Substitutions in a nanobody designed against a RelE/StbE family toxin

The starting design was a 116-residue nanobody that lay across a strand and neighboring helices of its target, a bacterial type II toxin-antitoxin system mRNA interferase toxin of the RelE/StbE family. All structures and outcomes here were computed rather than measured, and real binding may differ.

Target sequence: MPETWHAIVLRDPEKLLAKLPKDLRQRLGKAIDRLETDPHPPGSERLTGYDLYRLRVGDWRIIYRLEDDRLIVLVVEIGSRGGVYKSLAR

Starting nanobody: QLQLVESGGGLVQAGGSMRLSCAASGSIGFFPMGWHRQAPGKQRELVAAIEGDDTDYDDSVKGRFTISRDNTKNTVYLQMNSLKVEDTAVYYCARLTFADYSATYWGQGTQVTVSS

Structure prediction before any mutation:
């Protein structure tokens, strides 16, 4: 049987998503739904130097971490192409 | 894991009003949320859903029920007005998928009984 992951959206990306136009929010939401059934979908890549993944959704990026032992997809940031992401700051 | 806890159910006379609350143990502001109900001997049915500012209702409750949320309290509400005996059921709060509003997390339920 396929494993089901639990997506958790952190406060900062949740606030950003609440401000987006409805169509964009739904598109990103469906992408997050997909991460619950496949945490490595097409368009996702691991970020060099981080324990993070980046999923491309049109002009937008979902930054997430996987907790394999708990089957958790932790969405830590969402931003546009070329944006500055806090989760990648050192 | 996300936990959903309903409250506010009980006994009410037909024509009356009742507000249900659903407290979540984690942030729910992004995900679609819904209220389902299950009458004795019937299937559980989605009666109201909220996604962002958009709401959707089953025809049997339109104009009488209002779903809302307060993201600062991680709480979803169902305001039920003009209650009918047919509204008697166990009411469940659920977190829904964006794709088809299927429920991925359920509360324990709260009984609503409408007497004539």
């Amino acid at each position: 049987m396929p494993e089901t992951w639990h997506a958790i959206v952190l406060r900062d990306p949740e606030k950003l998503l609440a401000k987006l136009p409805k169509d964009l929010r739904q598109r990103l939401g469906k992408a997050i739904d997909r991460l619950e059934t496949d945490p490595h979908p097409p368009g996702s890549e691991r970020l060099t130097g981080y324990d993070l993944y980046r999923l491309r959704v049109g002009d937008w990026r979902i930054i997430y971490r996987l907790e394999d032992d708990r089957l958790i997809v932790l969405v830590v940031e969402i931003g546009s192409r070329g944006g500055v992401y806090k989760s990648l700051a050192r | 894991q996300l936990q959903l806890v309903e409250s506010g159910g009980g006994l009410v006379q037909a024509g009356g009003s009742m507000r249900l609350s659903c407290a979540a143990s984690g942030s729910i502001g992004f995900f679609p949320m819904g209220w389902h109900r299950q009458a004795p001997g019937k299937q559980r049915e989605l009666v109201a859903a909220i996604e962002g500012d958009d709401t959707d209702y089953d025809d049997s409750v339109k104009g009488r029920f209002t779903i809302s949320r307060d993201n600062t309290k991680n709480t979803v509400y169902l305001q039920m007005n003009s209650l009918k005996v047919e509204d008697t059921a166990v009411y469940y709060c659920a977190r829904l998928t964006f794709a088809d509003y299927s429920a991925t997390y359920w509360g324990q339920g709260t009984q609503v009984t409408v007497s004539s």

Residues are numbered sequentially along each chain, not by an antibody scheme. In the binder's CDR1 loop, F30 and F31 covered a nonpolar target patch of A7, V9, L17, G29 and I32. In CDR2, E51 and D54 met target Q26 and K22, while CDR3 reached target H6, D33 and E36, among others. Each candidate was compared with the parent sequence, the best design up to that point.

Candidate 1 carried A99Q in CDR3, where the alanine's backbone hydrogen-bonded to target D33. Predicted binding was stronger, and Q99 entered the parent sequence. Glutamine made the same backbone bond and nothing new, so the contacts did not explain the gain.

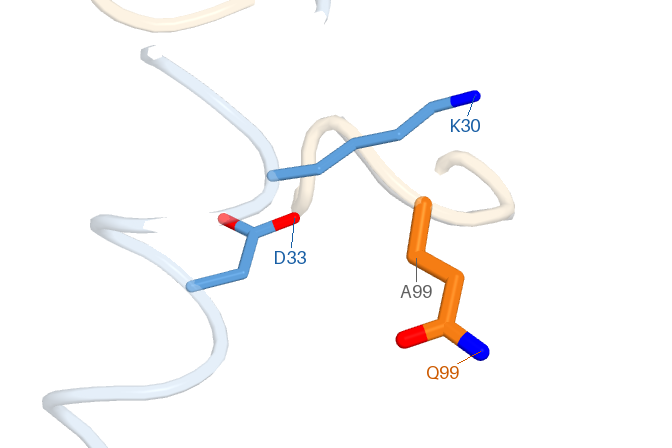
A99Q beside target K30 and D33, with the old side chain gray, the new one orange and target residues blue. Each close-up shows one of several predicted models, with close polar atoms joined by dashes; the text follows the consensus of the predictions, so the two can differ.

Candidate 2 introduced F31Y at a ring that rested against target A7, V9 and I32. The substitution was expected to hurt. Tyrosine kept only the V9 contact, and binder R95 lost its hydrogen bond to the backbone of target A7. The added hydroxyl was probably hard to accommodate in this nonpolar site.

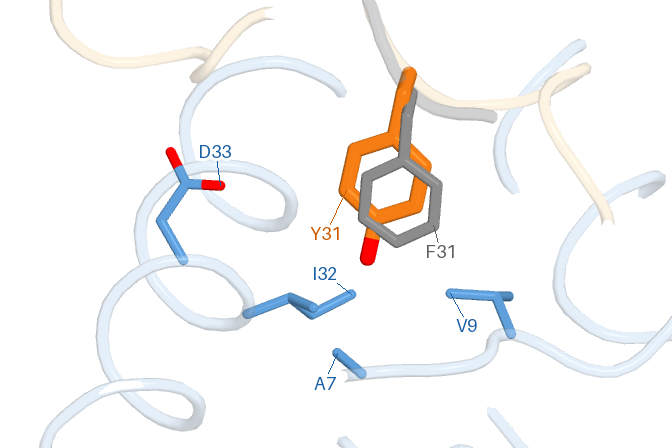
F31Y with target A7, V9, I32 and D33.

In candidate 3, S27T replaced a CDR1 serine that hydrogen-bonded to target E14. Predicted binding was weaker. Threonine bonded instead to the backbone of target V9, and binder F98 gained contact with target Q26. This trade of one hydrogen bond for another offered no clear reason for the decline.

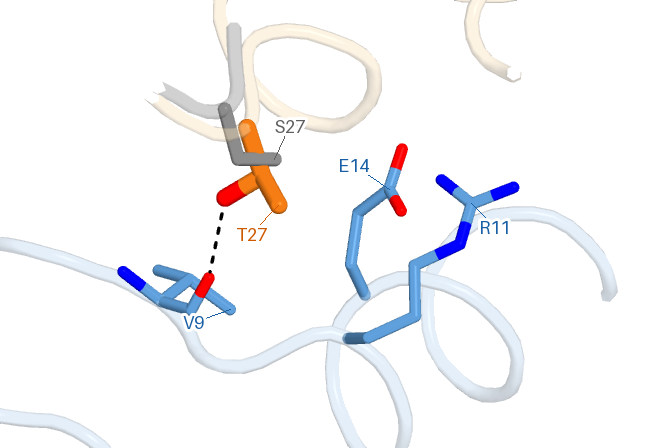
S27T near target V9, R11 and E14.

Candidate 4 combined S27L, at the same serine, with T104K, at a CDR3 threonine that only grazed target E36. The pair was expected to help, and both were carried forward. Leucine lay against target I8 and L10. Lysine formed a salt bridge with target E36 and hydrogen bonds to T4 and the backbone of W5. Binder N71 gained a bond to target E14, while binder G29 and R95 lost theirs to E14 and A7. A long, positive side chain plausibly suited the acidic E36, although neither substitution was tested alone on this parent.

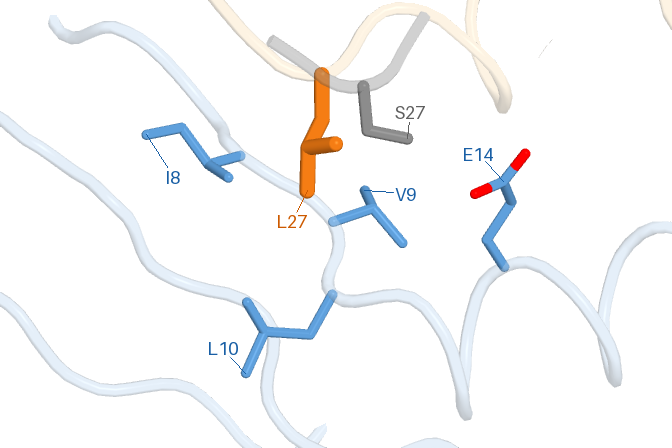
S27L with target I8, V9, L10 and E14.

Candidate 5 paired L27Q with F30A. The leucine had touched target I8 and L10, and the phenylalanine target V9, L17, G29 and I32. Predicted binding was stronger, and this became the parent sequence. Q27 only brushed target residues I8 through R11, A30 sat against V9 and E14, and binder N71 lost its bond to E14. Burying a large ring is often favorable, but a smaller residue may have let this loop settle more comfortably.

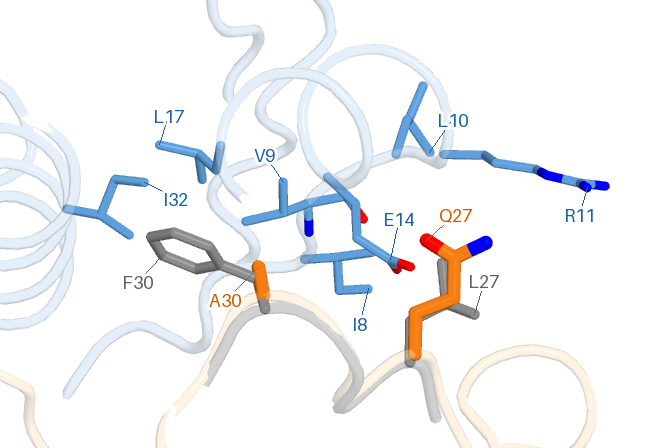
F30A and L27Q among target I8, V9, L10, R11, E14, L17 and I32.

Candidate 6 contained F31W and Y105W. F31 had contacted target A7, V9 and I32, while Y105 in CDR3 lay against target H6 and hydrogen-bonded to it. Predicted binding was much weaker. W31 lost V9, and W105 stayed against H6 without the hydrogen bond. Binder A30 also left V9, while Q27 and G29 gained contacts with target E14, suggesting that the added bulk had shifted CDR1.

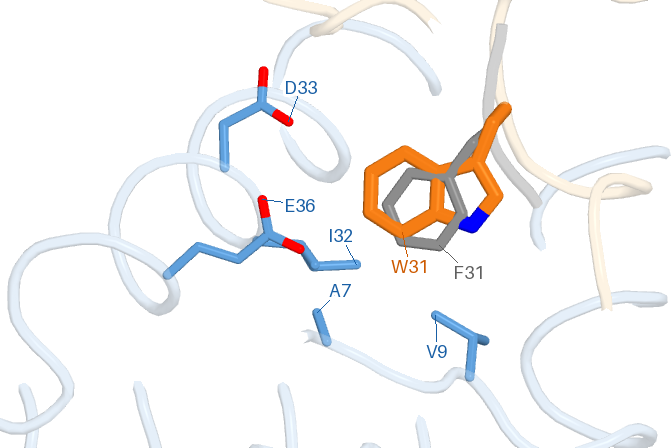
F31W with target A7, V9, I32, D33 and E36.

Candidate 7 made F31W alone, again replacing the ring on target A7, V9 and I32. This too was expected to hurt greatly, so Y105W was not needed for a large loss. Tryptophan kept A7 and I32 but missed V9. Taken with the tyrosine result, this suggested a site closely matched to the shape of phenylalanine.

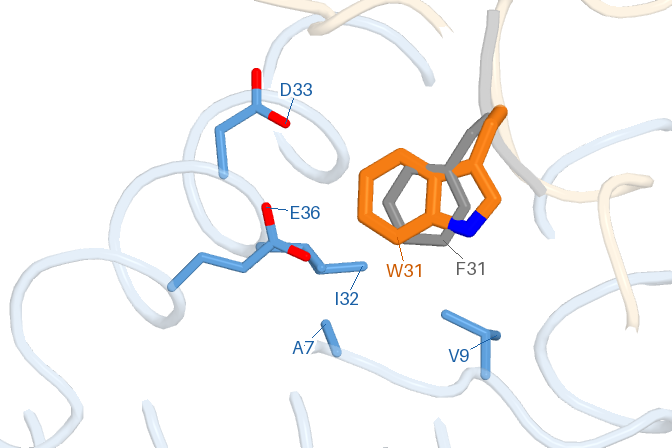
F31W beside target A7, V9, I32, D33 and E36.

In candidate 8, A30F replaced the alanine touching target V9 and E14, and Q99S replaced the glutamine whose backbone bonded to target D33. The result was weaker predicted binding. Serine preserved that bond. The restored ring reached target L17, R25, G29 and I32, while binder E51 and D54 lost the salt bridges they made to R25 in the parent sequence. The ring may have disturbed that arginine, though Q99S could also have contributed.

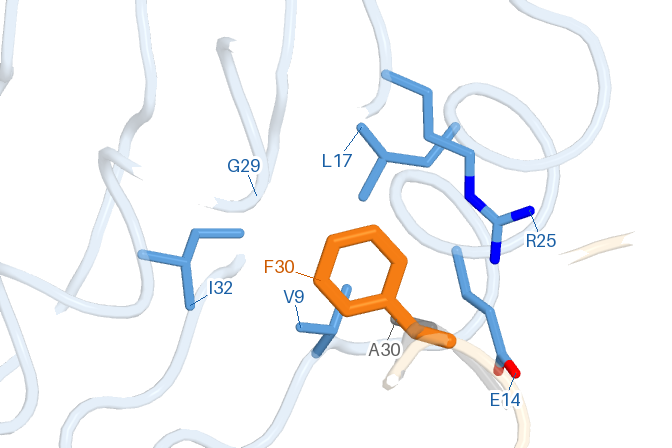
A30F among target V9, E14, L17, R25, G29 and I32.

Candidate 9 introduced R95Y at a CDR3 arginine that formed a salt bridge with target E36. Predicted binding became far weaker. Tyrosine found no lasting partner on the target, and binder K104 lost its bond to the backbone of target W5. The arginine probably supplied a needed positive charge and helped hold the nearby contacts in place.

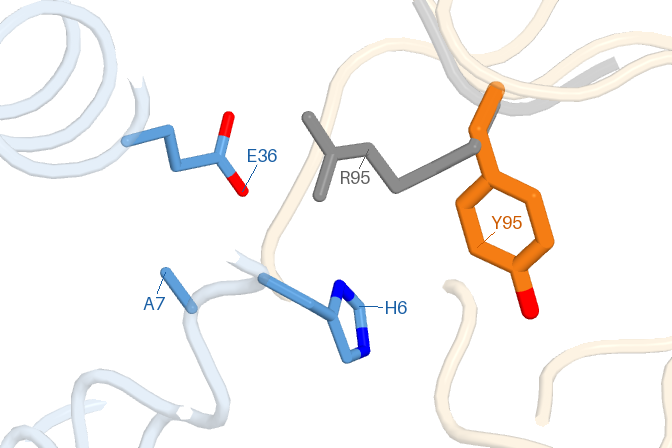
R95Y near target H6, A7 and E36.

Candidate 10 carried Q27L, at the glutamine that skimmed target I8 through R11. Predicted binding was essentially unchanged, and the parent sequence kept Q27. Leucine regained its contacts with I8 and L10, which apparently added little. Because the two residues were interchangeable here, F30A was the likely source of the gain in candidate 5.

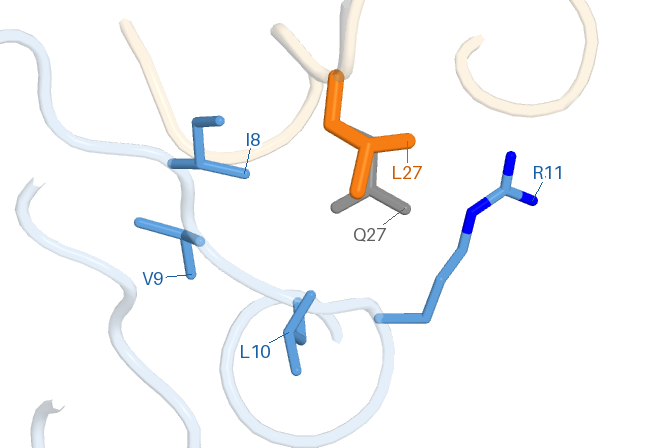
Q27L alongside target I8, V9, L10 and R11.

Candidate 11 joined A30V, at the alanine against target V9 and E14, to T97P, at a CDR3 threonine in faint contact with target D33. Together they were expected to hurt severely. The nanobody could no longer be placed reliably on the target, leaving no contacts to interpret. Branched valine might have crowded CDR1, or proline might have distorted the CDR3 backbone.

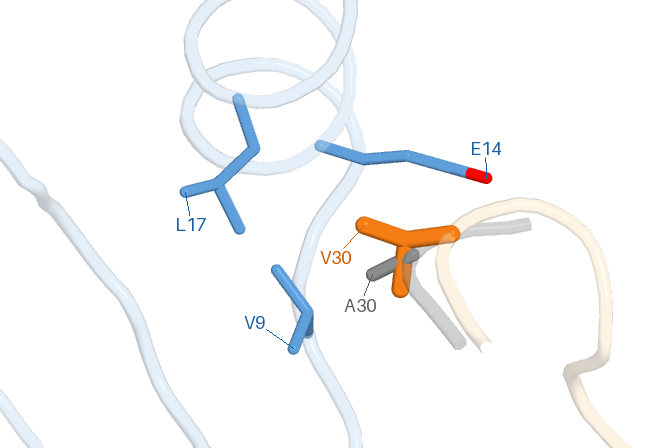
A30V with target V9, E14 and L17.

Candidate 12 changed two neighbors through T97I and F98L. T97 had hardly met target D33, whereas F98 lay along the target helix at G29, K30 and D33 and bonded to D33 through its backbone. Predicted binding was much weaker, and no trustworthy arrangement of the complex emerged. Leucine may have been a poor replacement for a flat ring over the helix's glycine, but its effect could not be separated from that of T97I.

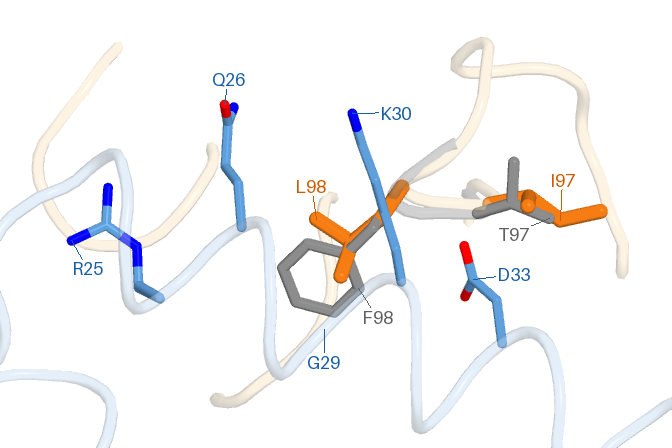
F98L and T97I laid onto the earlier design's pose, with target R25, Q26, G29, K30 and D33.

Candidate 13 combined E51D with T97V. E51 had formed a salt bridge with target R25 and both touched and hydrogen-bonded to Q26, while T97 grazed D33. A large loss of binding was predicted. Aspartate kept both polar interactions but no longer rested against Q26, and valine still grazed D33. In CDR1, A30 moved from target V9 toward L17 and A18, and F31 lost A7 and I32. The shorter acid may have pulled the binder out of position, though the valine could have shared responsibility.

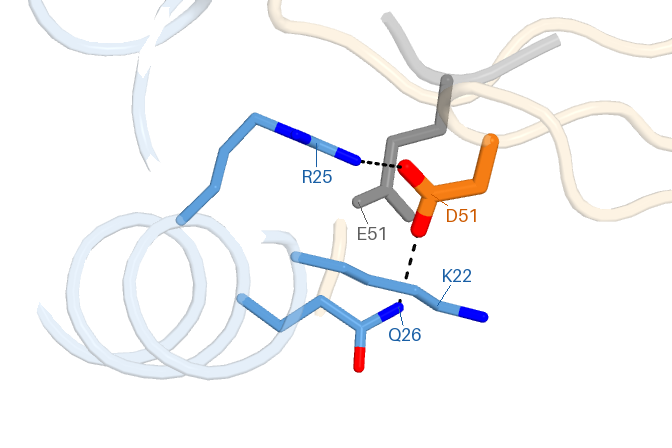
E51D near target K22, R25 and Q26.

Candidate 14 made the single substitution A30N at the alanine facing target V9 and E14. It was expected to hurt badly, and the binder's placement became uncertain. Size alone was an unlikely cause, since the larger phenylalanine had been accommodated. More plausibly, a polar amide was unwelcome beside the nonpolar target V9 and L17.

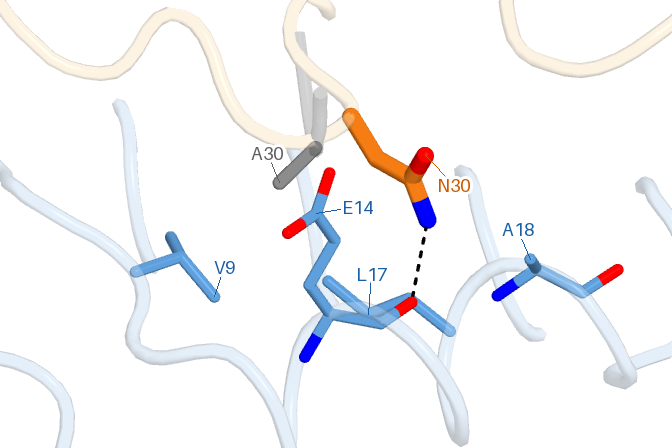
A30N with target V9, E14, L17 and A18.

Candidate 15 carried G29E and Y105A. Binder G29 had lightly touched target E14, and Y105 had held target H6 through close contact and a hydrogen bond. Predicted binding was far weaker. E29 reached target A18, while A105 made no persistent contact. Binder A30 again slid from target V9 toward L17 and A18, and F31 lost A7 and I32. Losing the flexible glycine, the hold on H6, or both could have unseated CDR1.

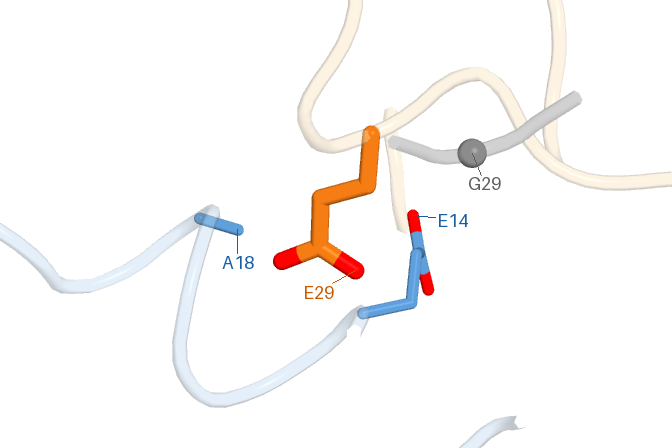
Binder substitution G29E beside target E14 and A18.

In candidate 16, F98T replaced the ring lying on target G29, K30 and D33. Binding was predicted to weaken. Threonine kept the backbone bond to D33 but now sat against target Q26, G29 and K30. Binder N71 gained a backbone hydrogen bond with target R11, and binder E51 lost its salt bridge to R25. The small polar side chain probably covered the helix less well than the ring.

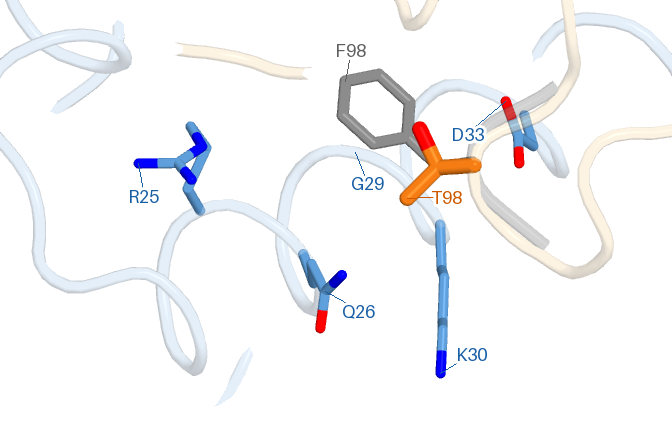
F98T with target R25, Q26, G29, K30 and D33.

Candidate 17 paired G29A, at the binder glycine that brushed target E14, with F31V, at the ring on target A7, V9 and I32. The combination was expected to hurt greatly, and it gave no dependable model of the complex. Valine may have been too short to fill the site, or alanine may have restricted the loop.

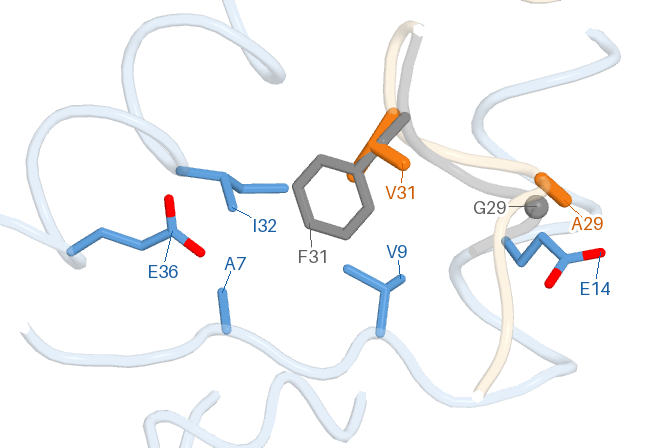
F31V and G29A laid onto the earlier design's pose, with target A7, V9, E14, I32 and E36.

The best design overall was candidate 5, which differed from the start by S27Q, F30A, A99Q and T104K. Its predicted binding was much stronger than that of the starting design, and its interface was modelled with confidence.

Final nanobody: QLQLVESGGGLVQAGGSMRLSCAASGQIGAFPMGWHRQAPGKQRELVAAIEGDDTDYDDSVKGRFTISRDNTKNTVYLQMNSLKVEDTAVYYCARLTFQDYSAKYWGQGTQVTVSS

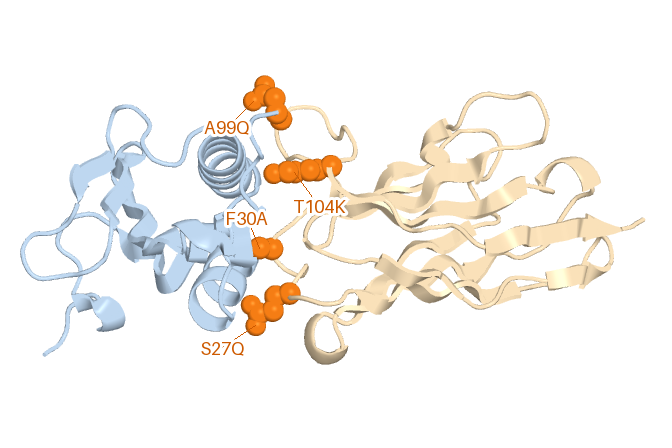
The whole final complex, with the target pale blue, the binder pale orange and side chains that differ from the start as orange spheres.

The predictions favored a binder with two phenylalanines at the center of its interface: F31 on target A7, V9 and I32, and F98 along the helix at target G29, K30 and D33. Complementary charges flanked them, with binder R95 and K104 facing target E36, and binder E51 and D54 facing the basic patch of target K22 and R25. Binder Y105 held target H6, although it was never changed alone. Alanine was preferred at binder position 30, glutamine did better than alanine at 99, and either glutamine or leucine served at 27.

The predictions disfavored tyrosine or tryptophan at binder position 31, asparagine at 30, threonine at 27 or 98, and tyrosine in place of the charged R95. Changes to binder G29, E51, T97 and Y105 appeared only in pairs, all with much weaker predicted binding, so these residues were safest left alone even though their individual roles remained uncertain.